A sheet with glycines on its exposed face poses an awkward chemical problem: where side chains are missing, a binder has mostly flat backbone to hold, with scattered apolar, polar and charged groups around it. That was the surface offered here by a lipocalin-like domain-containing protein from Kocuria.

The target sequence was: MAISGTWVLHYSWGCTGNYGRTSFDFRAEGTFSGGGFSGSWRQLDGTLLLRFADGPAQYGGTVTGRVGTGAMSTFDGSLNGCWYLIEQGAAGSAEPSDRGADQPADVAGRRAEPGEAAPAELDAAGNRI

The starting design, a 64-residue minibinder with two helices, was: DMDEEDVEMIRSQIKILRNLLKYKRELLENEEAEEEKKEMARAIIVEFSKILKKFEELLRKHEQ

Folding the sequences together gives this model.
């Protein structure tokens, strides 16, 4: 089934285990938006690809059931990170094997702000904060 | 049914994953790195190697 509806992105530039988060609404025409971001997605044989309209980050990984995980980069691969996605309502089920954020407020009925982000310097789209 | 844009995105993802895996494998060889960070790197290597193989398979199928 194609990704749809609201998912919470957790992202960690440098794969440090310190995750920012933001929520995206995934739409059937291959777009997503949320948290002040927008972009496009492709899902190909269980893989998921994200591009941002408003930043250089490229996300790639896999989605299985209500959980996605993968890597991202900016520019030509010179800056890397780790991410996972959890479909809204799945926060208490399973987490990816890389370190997840275990912060109750991250999913408790509020939208994450971009500023809860990764190590001080980049938002989900790879733009400097 | 990948188009040219899909192919270019997948090529980019393969480069990203290869670079990240290289960096994590080098971390495992750094004697000064914390064991906790090495444990995280091992888990990432296992998981992201699977993702890389999936993208490589997609690209290979398209080029046949």
């Amino acid at each position: 089934m194609a990704i749809s509806g609201t998912w919470v992105l957790h992202y960690s530039w440098g794969c440090t285990g310190n995750y920012g988060r933001t929520s995206f609404d995934f739409r059937a025409e291959g777009t997503f938006s949320g948290g002040g971001f927008s972009g496009s997605w492709r899902q190909l044989d269980g893989t998921l690809l994200l591009r941002f309209a408003d930043g250089p980050a490229q996300y790639g990984g896999t989605v299985t059931g209500r959980v996605g995980t993968g890597a991202m980069s900016t520019f030509d691969g010179s800056l890397n990170g780790c991410w996972y996605l959890i479909e809204q309502g799945a926060a208490g089920s399973a987490e990816p094997s890389d370190r997840g954020a275990d912060q109750p407020a991250d999913v408790a009925g509020r939208r994450a702000e971009p500023g809860e982000a990764a190590p001080a310097e980049l938002d989900a789209a790879g733009n400097r904060i | 049914d990948m188009d040219e844009e899909d192919v270019e995105m997948i090529r980019s993802q393969i480069k990203i994953l290869r670079n990240l895996l290289k960096y994590k494998r080098e971390l495992l060889e750094n004697e000064e790195a914390e064991e906790e960070k090495k444990e995280m790197a091992r888990a990432i290597i296992v998981e992201f190697s699977k993702i890389l193989k999936k993208f490589e398979e997609l690209l290979r199928k398209h080029e046949q």

All structures and binding effects were computed rather than measured, and they may be mistaken. Each candidate was made from the current lead, initially the starting design.

The first candidate changed binder Ile51 to Ala, and computed binding went down. From helix 2, the isoleucine had covered target Gly61, Thr62 and Thr69, whereas alanine only grazed Thr62. The pose shifted, and binder Gln13 moved its hydrogen bond from the backbone of target Gly60 to that of Ala71. Bulk at position 51 probably helped seat the helix.

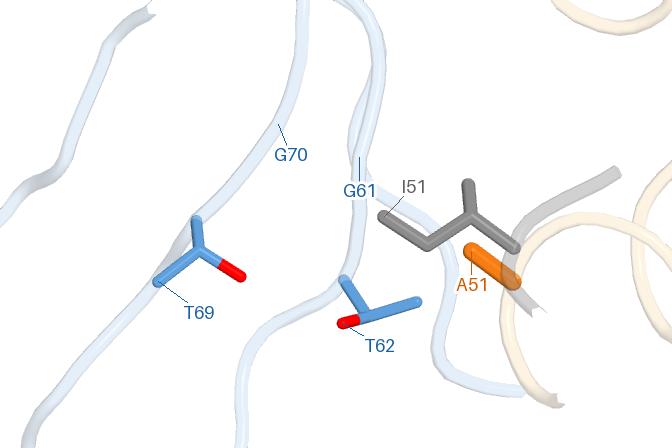
Binder Ile51 to Ala beside target Gly61, Thr62 and Thr69, with the old side chain gray, the new one orange and target residues blue. Dashes in these pictures mark polar contacts in a single prediction; the discussion ignores those that don't recur across predictions.

Mutating binder Asn19 to Asp left computed binding about where it was. Neither side chain made a lasting contact with the target from this helix 1 position, so the new charge apparently had no partner.

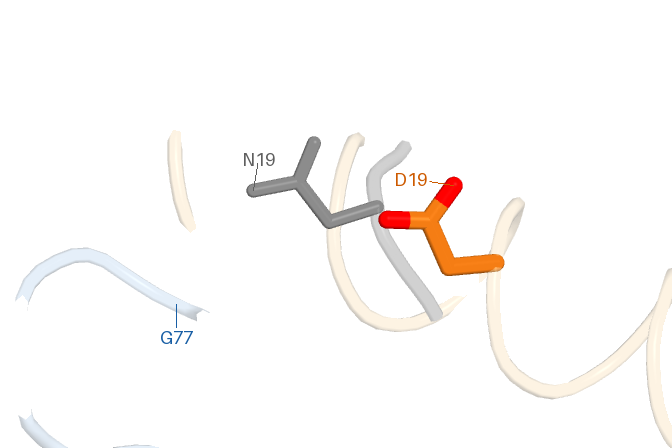
Binder Asn19 to Asp, shown with target Gly77.

With binder Leu58 to Phe, computed binding fell sharply. Both residues lay against target Leu44, Asp45 and Thr47 from helix 2, and helix 1 even gained contacts, so the contacts alone did not explain the loss. The larger, rigid ring may have fitted this spot poorly.

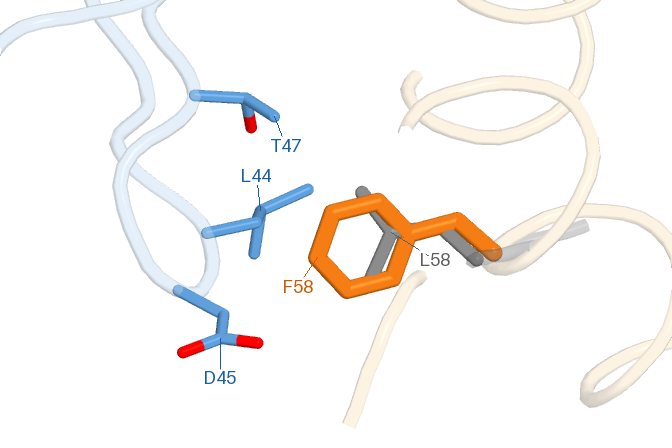
Binder Leu58 to Phe, with target Leu44, Asp45 and Thr47.

Binder Leu17 to Val, in helix 1, lowered computed binding. Each side chain merely brushed target Ala71, and binder Ile10 gained a contact with target Leu49, so the interface offered no clear cause. Valine's lower preference for helices was one possibility.

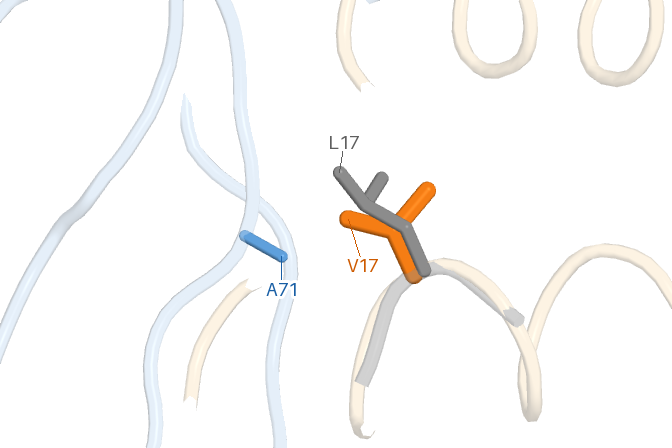
Binder Leu17 to Val near target Ala71, with the old binder superimposed on the new pose.

The next candidate changed binder Phe55 to Lys, and computed binding dropped steeply. The helix 2 ring had lain over target Gly60 and Gly61, flanked by Thr47 and Leu49; with lysine, the binder could not be placed reliably. A flat ring can cover the backbone that glycines leave exposed, whereas lysine would presumably have buried an unpaired charge.

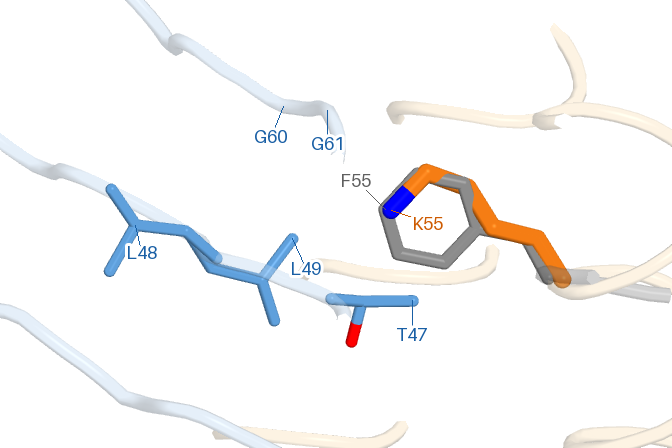
Binder Phe55 to Lys, with the variant overlaid on the earlier pose beside target Thr47, Leu49, Gly60 and Gly61.

Changing binder Ser12 to Phe sent computed binding up. Serine had scarcely reached target Gln58 from helix 1, while phenylalanine rested against both Gln58 and Ser73. The ring likely helped by covering more surface, since even polar residues offer carbon atoms to lean on. This candidate replaced the starting design as the current lead.

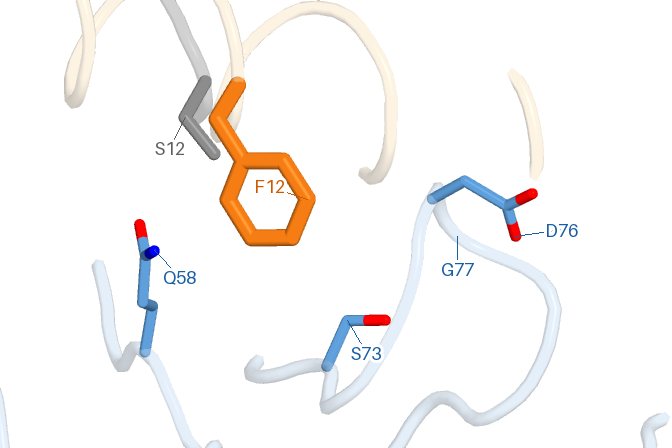
Binder Ser12 to Phe, with target Gln58, Ser73, Asp76 and Gly77.

On that background, binder Gln13 to Phe, Asn19 to Lys and Tyr23 to Glu came together in helix 1, and computed binding rose. Gln13 had touched target Gly60 and hydrogen-bonded to its backbone. Phe13 gave up that bond but spread across target Gln58, Tyr59, Gly60, Ala71 and Met72. Lys19, longer than the unengaged asparagine, formed hydrogen bonds to target Asn80 and the backbone of Gly77. Binder position 23 had no persistent partner before or after.

Among other shifts, binder Ile44 met target Cys82, binder Phe12 left target Gln58, and binder Glu5 traded its salt bridge to target Arg51 for a backbone hydrogen bond. Both the new ring and the lysine were plausible contributors, but neither was tested alone. All three mutations were carried forward in the current lead.

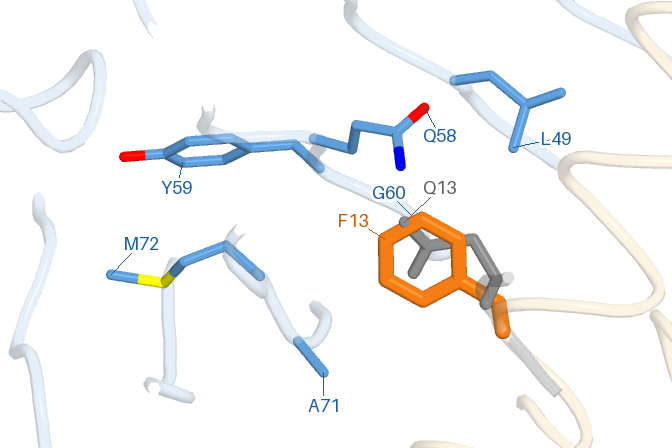
Binder Gln13 to Phe among target Gln58, Tyr59, Gly60, Ala71 and Met72.

Binder Leu20 to Met made little difference to computed binding. Either helix 1 side chain leaned on target Asn80, suggesting that the two similarly sized apolar residues did the same job. The salt bridge from binder Glu5 to target Arg51 returned without evident benefit, and the current lead kept leucine.

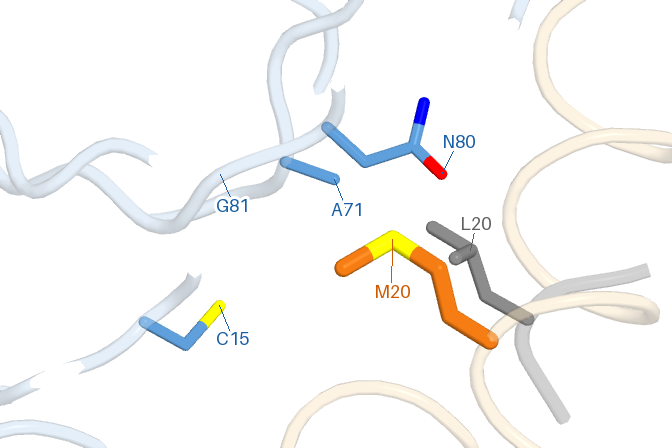
Binder Leu20 to Met, with target Cys15, Ala71, Asn80 and Gly81.

When the mutation was binder Asp1 to Ser, computed binding held steady. This terminal loop residue kept a backbone hydrogen bond with target Arg42 in both versions, which probably made its side chain unimportant.

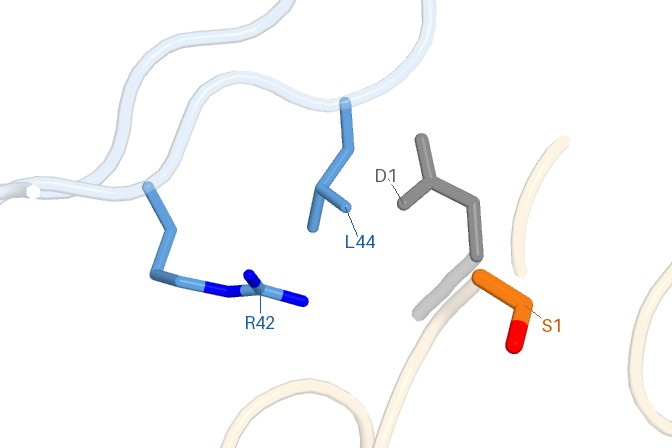
Binder Asp1 to Ser near target Arg42 and Leu44.

Binder Phe48 to Arg drove computed binding far down. The helix 2 ring had covered target Gly70, Ala71 and Cys82, a patch of small residues suited to a broad apolar group. Arginine replaced that packing with a hydrogen bond to the Gly70 backbone. On the other helix, binder Ile16 lost target Ser73, and binder Lys19 lost its hydrogen bonds to the target. The ring thus seemed to support the seating of both helices.

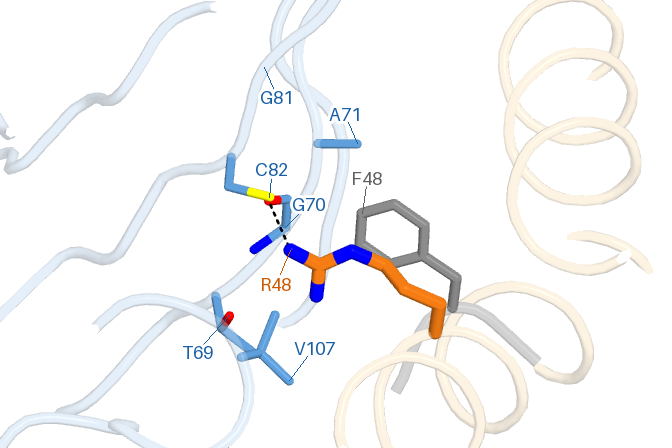
Binder Phe48 to Arg, with target Thr69, Gly70, Ala71, Gly81 and Cys82.

A candidate combining binder Met9 to Ile, Phe13 to Ser and Glu36 to Trp showed a large fall in computed binding. In helix 1, Ile9 retained methionine's contacts with target Leu49, Arg51 and Gln58, but Ser13 kept only a glancing touch on target Gly60. Position 36, in helix 2, engaged the target with neither side chain. Binder Lys19 and Leu20 also let go of target Asn80, and Lys19 of Gly77. Losing the ring was the likeliest cause, although the mutations were not separated.

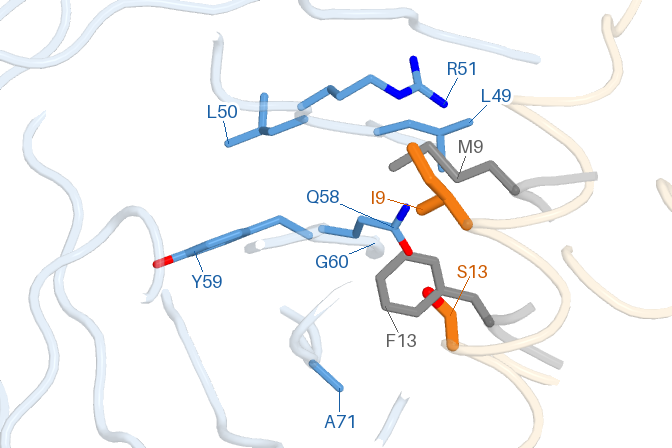
Binder Met9 to Ile and Phe13 to Ser, with target Leu49, Arg51, Gln58, Tyr59, Gly60 and Ala71.

Together, binder Asp1 to Ser, Leu20 to Met and Lys24 to Phe left computed binding essentially unchanged. Ser1 preserved the backbone hydrogen bond with target Arg42. In helix 1, Met20 reached target Ala71 and Gly81 as well as Asn80, and Phe24 found target Cys15 where lysine had had no regular partner. These added contacts brought no clear gain, and the mutations were not kept.

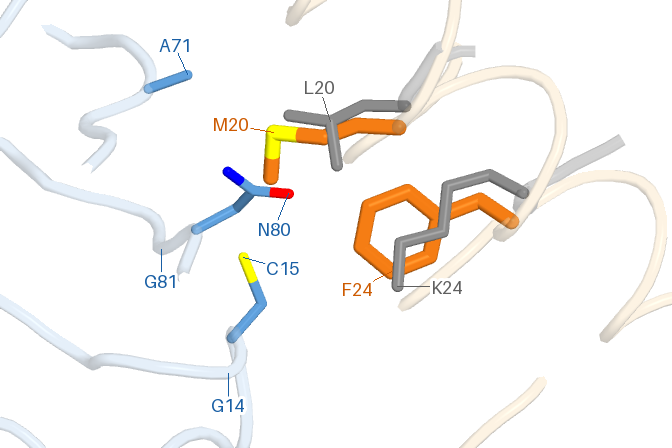
Binder Leu20 to Met and Lys24 to Phe, with target Cys15, Ala71, Asn80 and Gly81.

After binder Lys37 to Arg, computed binding was much the same. Unlike lysine, the arginine reached from helix 2 to target Glu113 and Pro114, forming a salt bridge with the glutamate. Such a pair, outside the main site, may have done little more than repay the cost of shedding water.

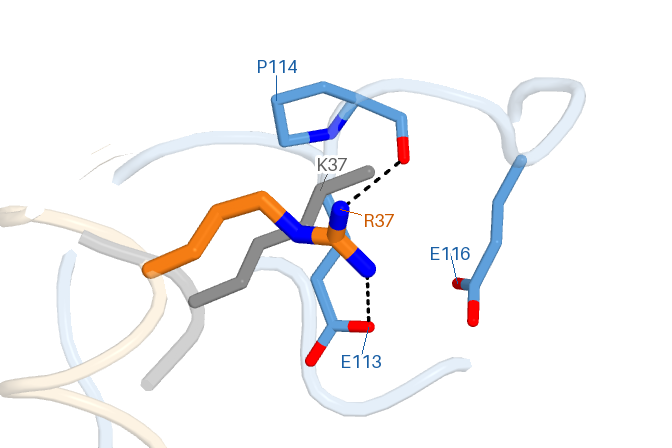
Binder Lys37 to Arg beside target Glu113, Pro114 and Glu116.

Binder Leu58 to Met produced no appreciable change in computed binding. Methionine kept leucine's contacts with target Leu44 and Thr47, while the salt bridge to target Asp45 passed from binder Lys61 to Lys54. Given the earlier phenylalanine result, this position appeared to accept an aliphatic or flexible chain more readily than a ring. Leucine stayed.

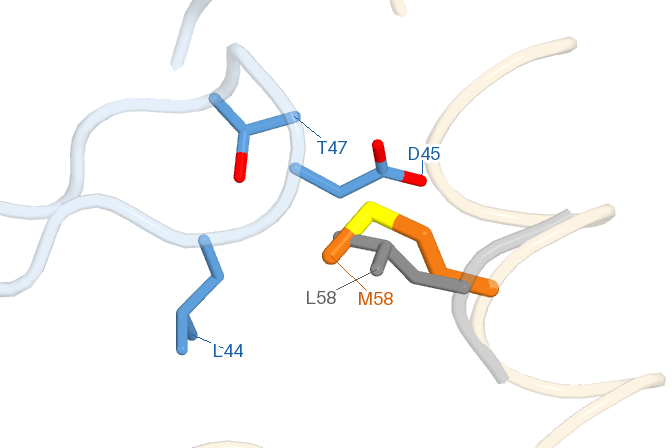
Binder Leu58 to Met, with target Leu44, Asp45 and Thr47.

Another candidate carried binder Asp3 to Thr, Lys15 to Arg and Leu20 to Met, and computed binding stayed level. Loop position 3 only skimmed target Arg42 either way, and position 15 in helix 1 remained without a stable partner. Met20 added target Gly81 to its Asn80 contact, so little of substance seemed to have changed.

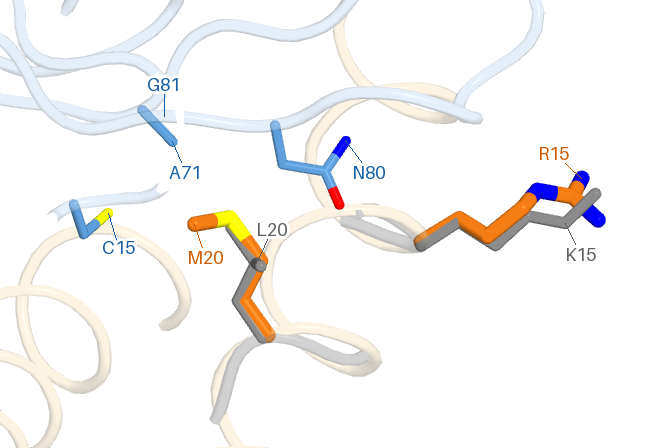
Binder Leu20 to Met and Lys15 to Arg, shown with target Cys15, Ala71, Asn80 and Gly81.

With binder Ile10 to Ser, Leu17 to Ala and Ile51 to Met, computed binding hardly moved. The two helix 1 positions had been marginal contacts: Ser10 still grazed target Leu49, and Ala17 lost the faint touch on target Ala71. Met51 held target Gly61 but not Thr62 or Thr69, while binder Glu47 gained a hydrogen bond to target Thr69. Methionine may have supplied bulk that alanine had lacked at 51, and the tolerance of Ala17 suggested that valine's problem had not been its smaller size. Compensation among the mutations could not be excluded, and none was kept.

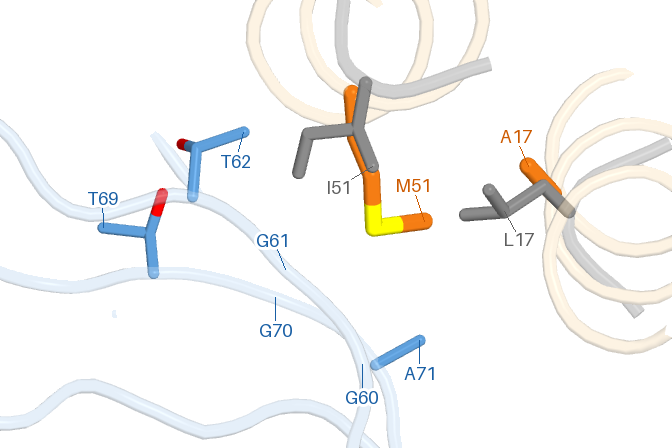
Binder Ile51 to Met and Leu17 to Ala, with target Gly61, Thr62, Thr69 and Ala71.

The best design overall was the seventh candidate, carrying Ser12 to Phe, Gln13 to Phe, Asn19 to Lys and Tyr23 to Glu. Its computed binding was far above that of the starting design, and its interface was predicted with confidence.

Its sequence was: DMDEEDVEMIRFFIKILRKLLKEKRELLENEEAEEEKKEMARAIIVEFSKILKKFEELLRKHEQ

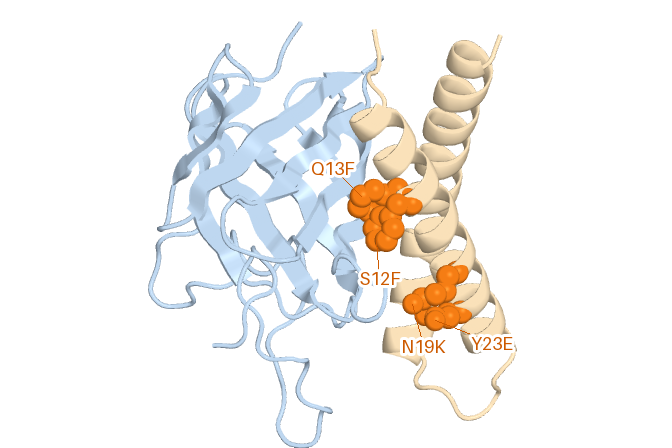
The whole final complex, with the target pale blue, the binder pale orange and side chains that differ from the start as orange spheres.

What the predictions favored on this target was aromatic cover for the glycine-rich sheet, supplied by both helices. Binder Phe55 lay over target Gly60 and Gly61, Phe48 over Gly70, Ala71 and Cys82, and Phe13 across the strands bearing Gly60 and Ala71. Binder Phe12, the only mutation to raise computed binding alone, extended that cover to target Ser73, Phe75 and Gly77 in the final model. Around the rings, the predictions favored medium-sized apolar residues on the binder: leucine or methionine at 20 and 58, and isoleucine or perhaps methionine at 51.

At the rim, binder Lys19 bonded to target Gly77 and Asn80, and binder Asp6 and Lys61 paired with target Arg42 and Asp45, respectively, though their individual worth was not established. Further peripheral contacts added little to computed binding. The changes to avoid, by these predictions, were a positive charge in place of the ring at binder position 48 or 55, phenylalanine at 58, alanine at 51, valine at 17 and, probably, a small polar residue at 13.